Tuning an antibody Fv against a bacterial monooxygenase

The target is an antibiotic biosynthesis monooxygenase from Chloroflexota, possibly one domain of the full protein. Its site joins a largely hydrophobic patch of helix and strand to loops bearing polar and acidic side chains.

Target sequence: MPAYGCYVKFTTQPGQRDALVEHLLSAAAFIEKAAGCELYIINTSPTEPESVWVTEVWRSQEEHDASLTIEGAQAAIKQVLPLLAGSPEKIDVLPVGGKGLSLA

Starting Fv: VH: QVQLVQSGAEVKKPGASVKVSCKASGYISTNYAIHWVRQAPGQRLEWMGWIALKKDETRYSQKFQDRVTITRDTSTTTAYMELSSLRSEDTAVYYCALSYNEGSPIIFQIWGQGTMVTVSS VL: DIVMTQSPDSLAVSLGERATINCKSSQSIRDSYLLINRLAWYQQKPGQPPNLLIYWEDVQASGVPDRFSGSGSGTDFTLTISSLQAEDVAVYYCHQSSGDPYTFGGGTKVEIK

Backbone model:
């Protein structure tokens, strides 16, 4: 099965960008326990003060989907919801290789 | 705090057009979109479409696509909804509403006061 | 179109008693990334625009009294007013933002018994 990747854009309510970043960084501890996560990078935008991007790579989409159901994941998502202006926008990709990845 | 102020009530005959304005006061980010939602007397709210402020991109409900045009004036932060070929069934209060994310699910926390449009012979 | 069906059409509740309003979507309205339902509840009083109460199924909007809560299971959703106050007399609408066009329920009128 090919590796799974996505680029996810969060748009926060005004003034909530840094709070979202703190929540996402704290959630990284859960990601360290999630099977199959190869990359999880939280980015801010140099031009859009309410935008936060997450770059993700997983060994499979099944492992990504399973991470959403592990203990604590749903509670962490619930803490993020009040900060969002709308639902996340996601672009799915199929990683094929490159520096920083160890694909089987 | 942002406020949306709409133009006044209109009375129109069947076959005419109406153009309702919605002016945003205060500062708004380009991540906002302005939506139009109508409500006929005693009926549910009905989403008509939106205009994204960043690129002036519009999206219309399929029901209204052939009759509605949503535009804006970038210099005054004013959006317009024009509905053509009016029928008596178009009698409704027309609201504008603000959402923060043009391509995502919408929280309508800020609404205009509404504009009554009456279509009668 | 995703149809939002509310019940009852109206209800009368004594002051201080619980009011329960139901809404059902014709299909899933779950966000594909967060797996949270994209459901909101609005309150509308006569001559006024709608006012947001609940979004993301159960998140209270800022300034909304604690007596308003949302819940759901599958495609069935509930707005609960735990202790009805006089100022809660209004029509309540559910709203989905998952599919185009975005759609509202038919409304539930709440009155004092």
């Amino acid at each position: 099965m090919p590796a799974y990747g996505c680029y996810v854009k969060f748009t926060t309510q005004p003034g909530q960008r840094d709070a979202l970043v703190e929540h996402l960084l704290s959630a990284a501890a859960f990601i360290e326990k999630a099977a199959g996560c190869e990359l999880y990078i939280i980015n801010t935008s140099p031009t859009e003060p309410e935008s936060v991007w997450v770059t993700e790579v997983w060994r499979s989409q099944e492992e990504h989907d399973a991470s959403l159901t592990i203990e604590g994941a749903q509670a962490a998502i619930k803490q993020v919801l009040p900060l969002l202006a709308g639902s996340p926008e996601k672009i799915d990709v199929l990683p094929v290789g490159g520096k920083g990845l160890s694909l089987a | 705090q942002v406020q949306l102020v709409q133009s006044g009530a209109e009375v129109k005959k069947p076959g005419a057009s109406v153009k309702v304005s919605c002016k945003a006061s205060g500062y708004i980010s380009t991540n906002y979109a302005i939506h139009w939602v109508r409500q006929a007397p005693g009926q549910r709210l009905e989403w008509m479409g939106w205009i994204a402020l960043k690129k002036d991109e519009t999206r219309y409900s399929q029901k209204f696509q052939d009759r509605v045009t949503i535009t804006r004036d970038t210099s005054t932060t004013t959006a317009y909804m024009e509905l053509s070929s009016l029928r008596s069934e178009d009698t409704a209060v027309y609201y504008c509403a603000l959402s923060y994310n043009e391509g995502s699910p919408i929280i309508f926390q800020i609404w205009g006061q509404g504009t009554m449009v009456t279509v009668s012979s | 179109d995703i149809v939002m069906t509310q019940s009852p059409d109206s209800l009368a509740v004594s002051l201080g008693e619980r009011a329960t309003i139901n809404c059902k979507s014709s299909q899933s309205i779950r966000d594909s990334y967060l797996l949270i339902n994209r459901l909101a509840w609005y309150q509308q009083k006569p001559g006024q625009p709608p006012n947001l109460l609940i979004y993301w199924e159960d998140v209270q909007a800022s300034g909304v009294p604690d007596r308003f809560s949302g819940s759901g299971s599958g495609t069935d959703f509930t707005l609960t007013i735990s202790s009805l106050q006089a100022e809660d007399v209004a029509v309540y609408y559910c709203h989905q933002s998952s599919g185009d066009p975005y759609t509202f329920g038919g409304g539930t009128k709440v009155e004092i018994k």

All structures and binding changes here come from computation, and none was checked by measurement. The prefixes H: and L: mark the antibody's heavy and light chains, each numbered sequentially, while unprefixed residues belong to the target. Each candidate is built on and compared with the reference, the best design so far.

At the start, L:Tyr33, L:Leu34 and L:Ile36 of CDR-L1 rest on the hydrophobic patch, while L:Trp56 and L:Val59 of CDR-L2 cover Leu81. H:Tyr100 lies against Gln13, Pro14 and Ala85. Salt bridges join H:Lys54 to Glu48 and L:Asp58 to Lys78.

When it comes to the first substitution, L:Y33W, predicted binding gets far worse. The tyrosine fits among Val8, Phe10, His64, Pro88 and Lys90 and hydrogen-bonds to Glu56. Tryptophan yields no reliable model of the complex, but a bulkier ring without the hydroxyl plausibly suits this pocket poorly.

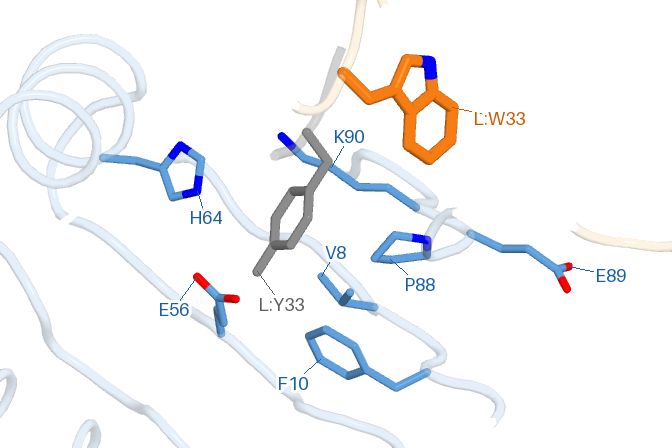
L:Y33W near Phe10, Glu56, His64 and Pro88, with the old side chain gray, the new one orange and target residues blue. The close-ups each come from a single predicted structure, whose polar contacts are dashed; the description keeps to bonds found in a majority of the models.

If H:N101G+H:P105G is made, the Fv is expected to bind better. These CDR-H3 positions only graze the target around Ala85, before and after. Elsewhere, L:Trp56 gains packing on Leu84 and Gly86 and H:Asn31 bonds to Glu50, although L:Ile36 leaves Ile77. The glycines may let the loop settle more easily, but neither can be credited alone. This candidate becomes the reference.

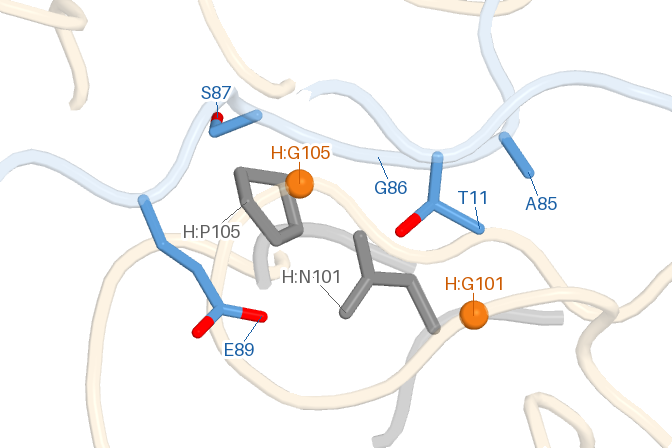
H:N101G+H:P105G beside Thr11, Ala85, Gly86 and Ser87.

With H:I107V+L:D31A, predicted binding deteriorates sharply. H:Ile107 brushes Gln13 and L:Asp31 brushes Ser87 and Pro88, whereas neither smaller replacement keeps a steady contact. The backbone hydrogen bond between H:Ser104 and Ser87 also goes. One or both residues may support loop shape, and the pair is dropped.

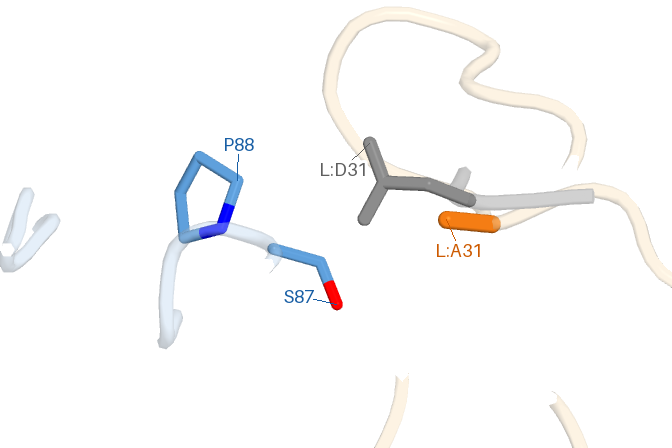
L:D31A beside Ser87 and Pro88.

For H:N31T, in CDR-H1, predicted binding gets far better. Threonine keeps the packing on Thr11 but gives up asparagine's hydrogen bond to Glu50. Across the interface, L:Leu34 gains Leu81 and Leu84 and L:Tyr55 packs on Pro82, while L:Trp56 loses Leu84. A compact, branched side chain may seat the whole Fv more snugly. The substitution joins both glycines in the reference.

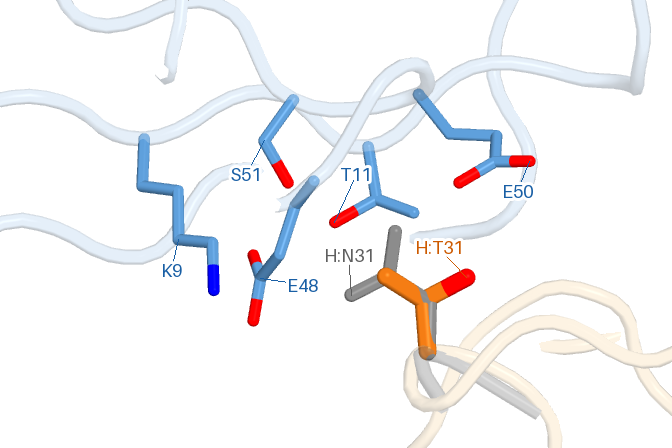
H:N31T near Lys9, Thr11, Glu48 and Glu50.

If L:R38V is made, the Fv is expected to bind about equally well. Arginine bonds to Ser87 in the starting design but by now only skims it, as does valine. The positive charge appears dispensable here, and the reference stays.

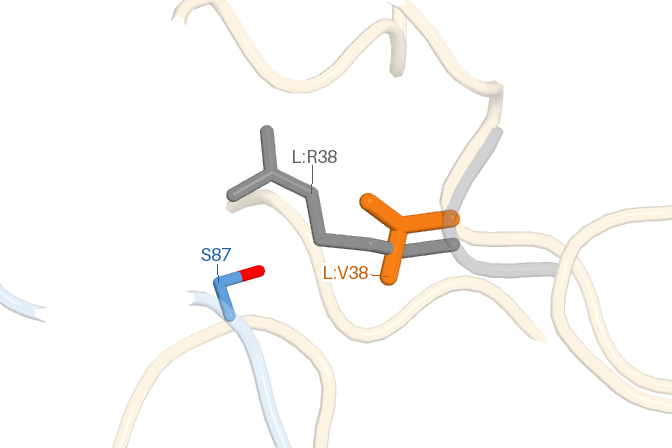
L:R38V beside Ser87.

With L:D31E, predicted binding deteriorates. In the current reference the aspartate hydrogen-bonds to Ser87, whereas glutamate merely packs there. L:Leu34 also loses Leu81 and Leu84. The charge is unchanged, so the extra methylene probably spoils the bond's geometry and shifts CDR-L1.

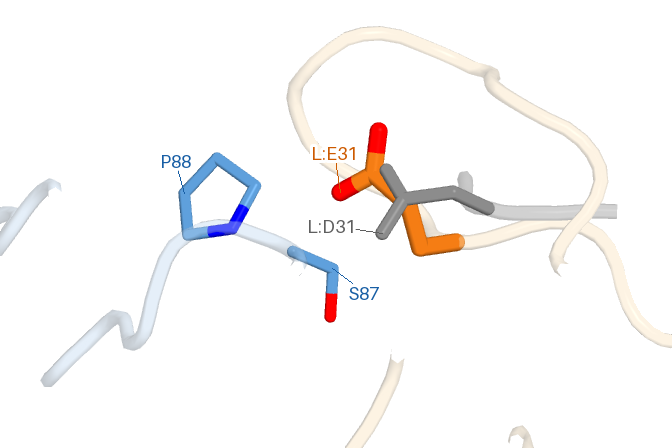
L:D31E with Ser87 and Pro88.

When it comes to H:Q109F+L:D31E, predicted binding gets worse. Phenylalanine in CDR-H3 cannot make glutamine's hydrogen bond to Gln13, and the glutamate trades its Ser87 bond for packing on Ser87 and Pro88. New packing by H:Tyr32 and H:Tyr100 apparently does not repay these losses.

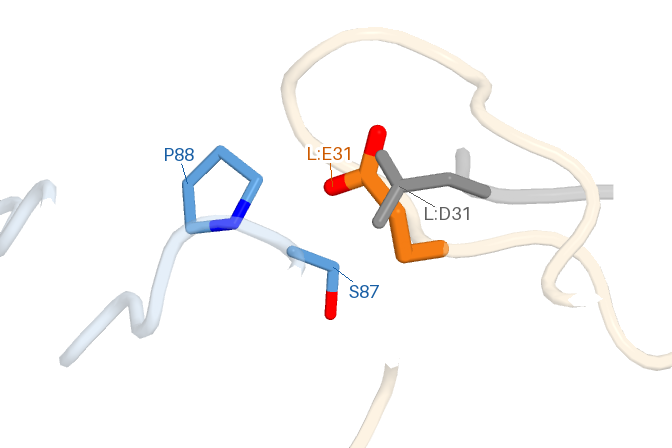
L:D31E, one substitution of the pair, near Ser87 and Pro88.

If H:A52S+L:D31E is made, the Fv is expected to bind worse. Neither alanine nor serine at this CDR-H2 position holds a target contact. The Ser87 bond and the L:Leu34 contacts are lost just as with L:D31E alone, which points to the glutamate.

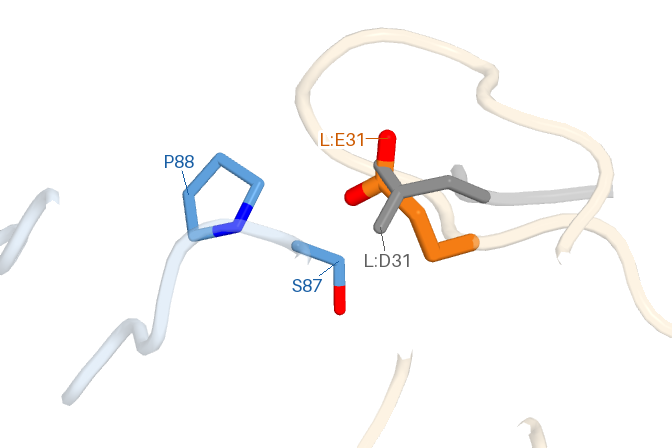
L:D31E from this pair, alongside Ser87 and Pro88.

With L:L35F+L:I36L, modelled binding deteriorates greatly. Phenylalanine packs on Leu68 and Thr69, which the original leucine only skims, and position L:36 still meets Leu81. However, L:Tyr33 loses Phe10, and the heavy chain loses contacts with Thr11 and Glu50. Reshaping the loop against the helices may displace more valuable contacts, though the two substitutions cannot be separated.

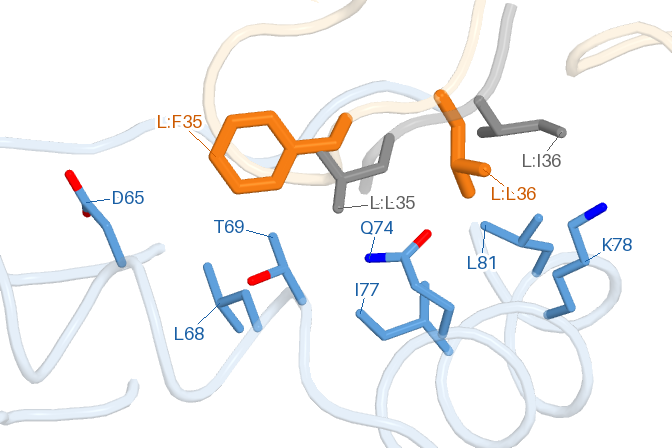
L:L35F+L:I36L facing Leu68, Thr69, Ile77 and Leu81.

For H:Q109F+L:R38V, predicted binding stays about where it was. The Gln13 bond disappears, as do bonds from H:Tyr27 and H:Ser29 to Glu50, while valine grazes Ser87 as arginine does. Added packing by H:Tyr32 on Pro14 and H:Tyr100 on Gln13 and Ala85 may compensate. The reference is kept.

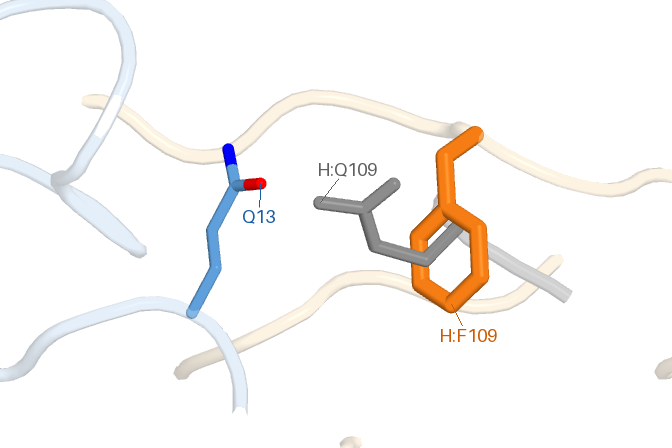
H:Q109F, one substitution of the pair, beside Gln13.

If H:Q109F is made alone, the Fv is expected to bind far worse. The ring finds no steady partner to replace the Gln13 bond, and H:Tyr27 loses Glu50 while H:Thr31 loses Thr11. A polar amide seems the safer match for Gln13. The contacts do not clearly explain why both pairs containing this substitution fare better.

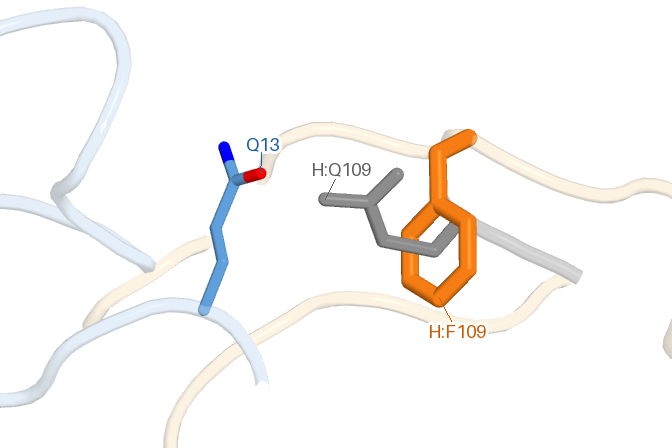
H:Q109F with Gln13.

With H:G105A, predicted binding falls steeply. Glycine lies lightly along Ala85, Gly86 and Ser87, whereas alanine packs on Gly86. H:Thr31 then loses Thr11, and L:Tyr33 loses its Glu56 bond. Even a methyl group may crowd this close approach or restrict the backbone, consistent with the earlier gain when proline is replaced as part of a pair.

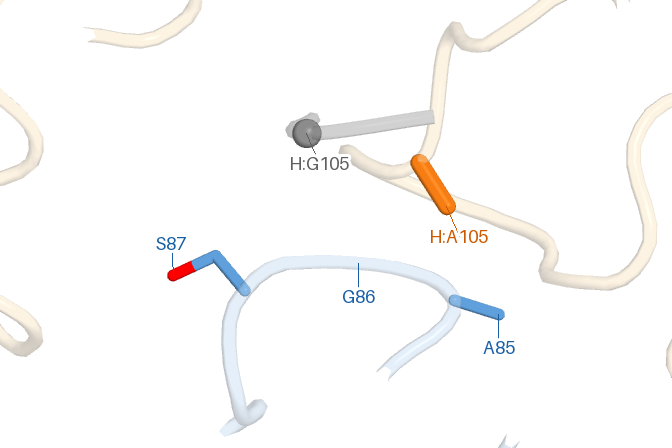
H:G105A beside Ala85, Gly86 and Ser87.

When it comes to H:Y27N, in CDR-H1, predicted binding gets far worse. Tyrosine hydrogen-bonds to Glu50, but asparagine makes no lasting contact, presumably because it is too short. Packing on Thr11 and Phe10 is lost elsewhere, despite new contacts from H:Ile106.

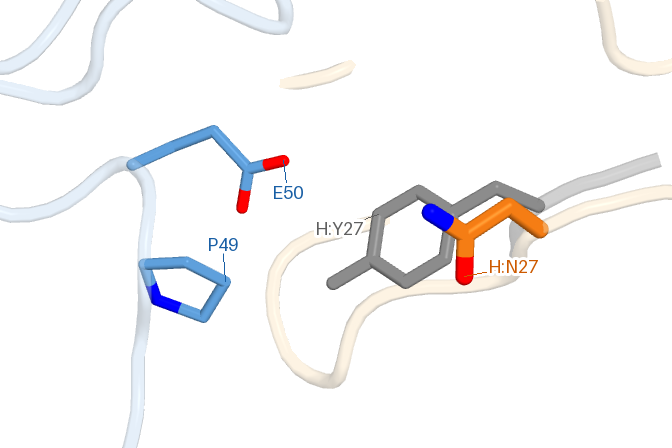
H:Y27N near Pro49 and Glu50.

If H:S104P+H:Q109F is made, the Fv is expected to bind far worse. The reference has a backbone-to-backbone hydrogen bond from H:Ser104 to Ser87, while this candidate gives no dependable pose. Proline lacks an amide hydrogen and stiffens the loop, but H:Q109F alone is already costly, so proline's share is unknown.

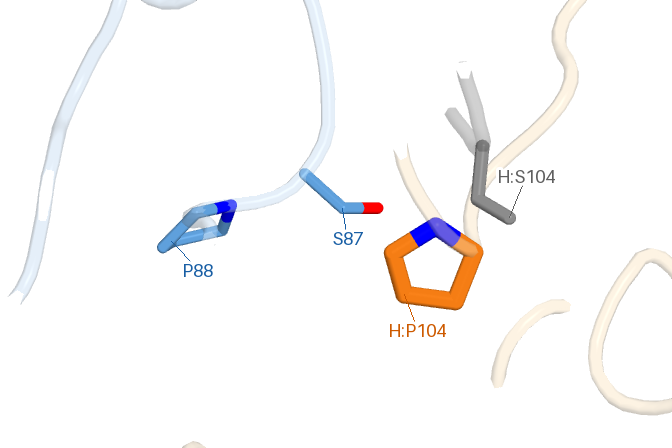
H:S104P beside Ser87 and Pro88.

With L:L34V, computed binding deteriorates markedly. Leucine spans Ile77, Leu81, Leu84 and Pro88, and valine keeps all but Leu84. L:Tyr33 also loses its Glu56 bond, and L:Val59 leaves Leu81. This hollow seems to need leucine's reach as well as its hydrophobicity.

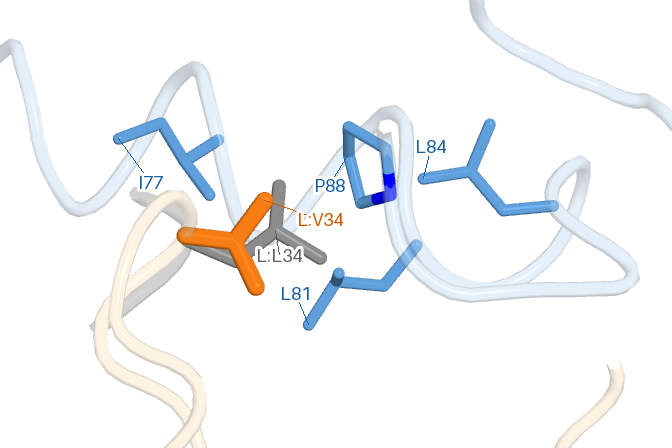
L:L34V among Ile77, Leu81, Leu84 and Pro88.

For H:I106V, predicted binding holds about steady. Both side chains only brush Ala85 and Gly86, and no other contacts change. The extra carbon apparently contributes little, and the reference stands.

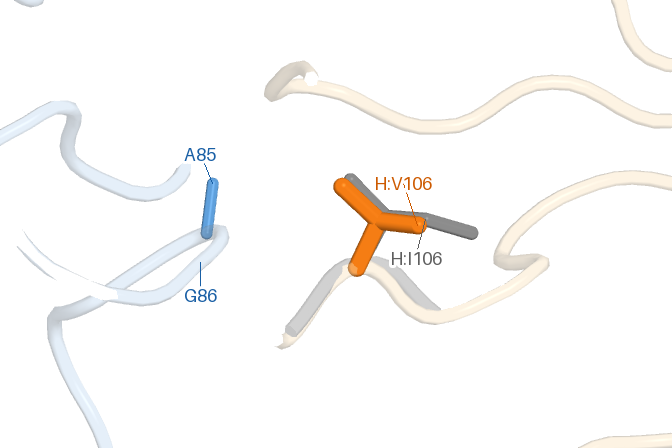
H:I106V beside Ala85 and Gly86.

If H:T31R is made, the Fv is expected to bind far worse. Arginine exchanges packing on Thr11 for a salt bridge with Glu50, and both H:Tyr27 and H:Ser29 lose their bonds to that glutamate. Asparagine also engages Glu50 and trails threonine, suggesting that this position serves best by packing and leaving Glu50 to its neighbours.

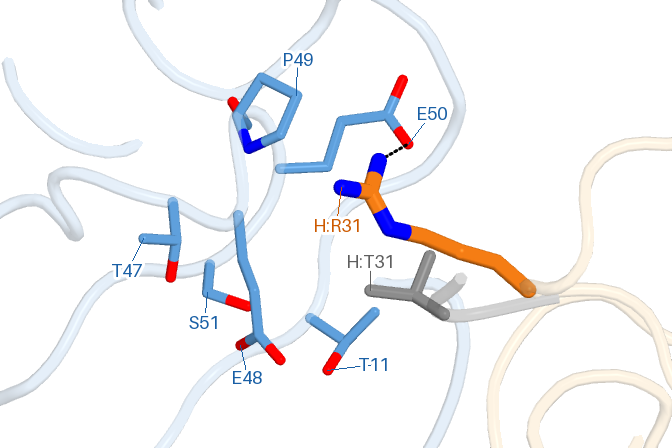
H:T31R near Thr11, Glu48 and Glu50.

With H:Y100S, predicted binding drops sharply. The tyrosine ring packs on Pro14, whereas serine only skims Ala85 and Gly86. H:Glu102 gains a salt bridge with Lys9 but also approaches the like charges of Glu48 and Glu89, and L:Leu34 loses Leu81 and Leu84. The ring probably helps position CDR-H3.

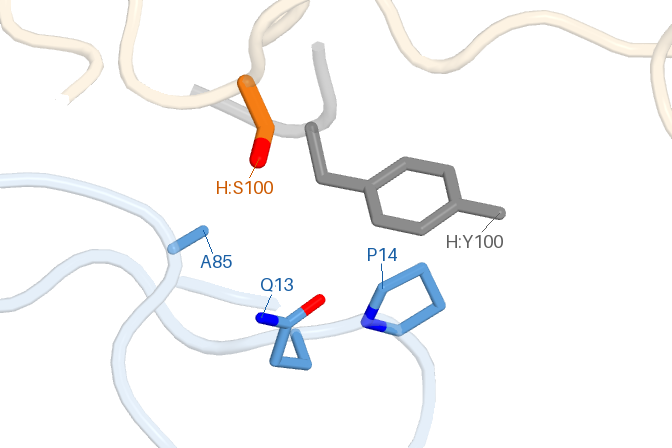
H:Y100S near Gln13, Pro14 and Ala85.

The best design overall carries H:N31T+H:N101G+H:P105G. It is predicted to bind far better than the starting Fv, with a confidently modelled interface.

Final Fv: VH: QVQLVQSGAEVKKPGASVKVSCKASGYISTTYAIHWVRQAPGQRLEWMGWIALKKDETRYSQKFQDRVTITRDTSTTTAYMELSSLRSEDTAVYYCALSYGEGSGIIFQIWGQGTMVTVSS VL: DIVMTQSPDSLAVSLGERATINCKSSQSIRDSYLLINRLAWYQQKPGQPPNLLIYWEDVQASGVPDRFSGSGSGTDFTLTISSLQAEDVAVYYCHQSSGDPYTFGGGTKVEIK

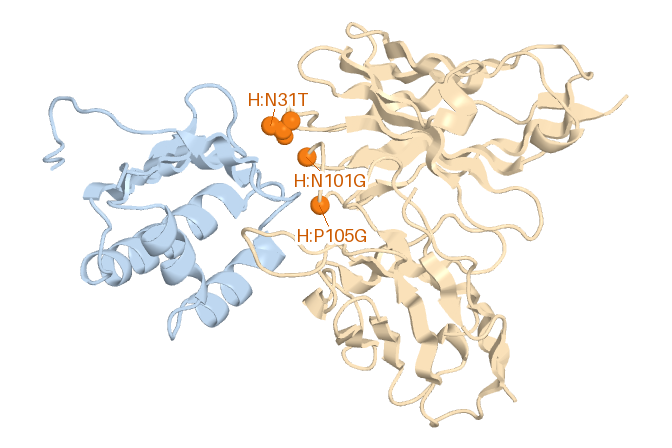
The final complex, with the target pale blue, the Fv pale orange and side chains that differ from the start as orange spheres.

Against this target, the predictions favor a closely fitted light chain: tyrosine at L:33 for the pocket by Phe10 and Glu56, leucine at L:34 to reach Leu84, and the short aspartate at L:31 for Ser87. L:Ile36, L:Tyr55, L:Trp56 and L:Val59 cover Leu81 and Pro82, and the salt bridges to Glu48 and Lys78 remain in the final model, though none of these is varied alone.

On the heavy chain, they favor threonine at H:31 against Thr11, hydroxyls at H:27 and H:29 for Glu50, a ring at H:100 on Pro14 and glutamine at H:109 for Gln13. The glycines at H:101 and H:105 accompany a close approach to the Ala85–Ser87 loop, where H:Ser104 bonds through its backbone. L:38 and H:106 tolerate valine. The changes to avoid are added bulk at L:33 or H:105, shortened side chains at L:34, H:27 or H:100, and longer charged residues at L:31 or H:31 that displace existing hydrogen bonds.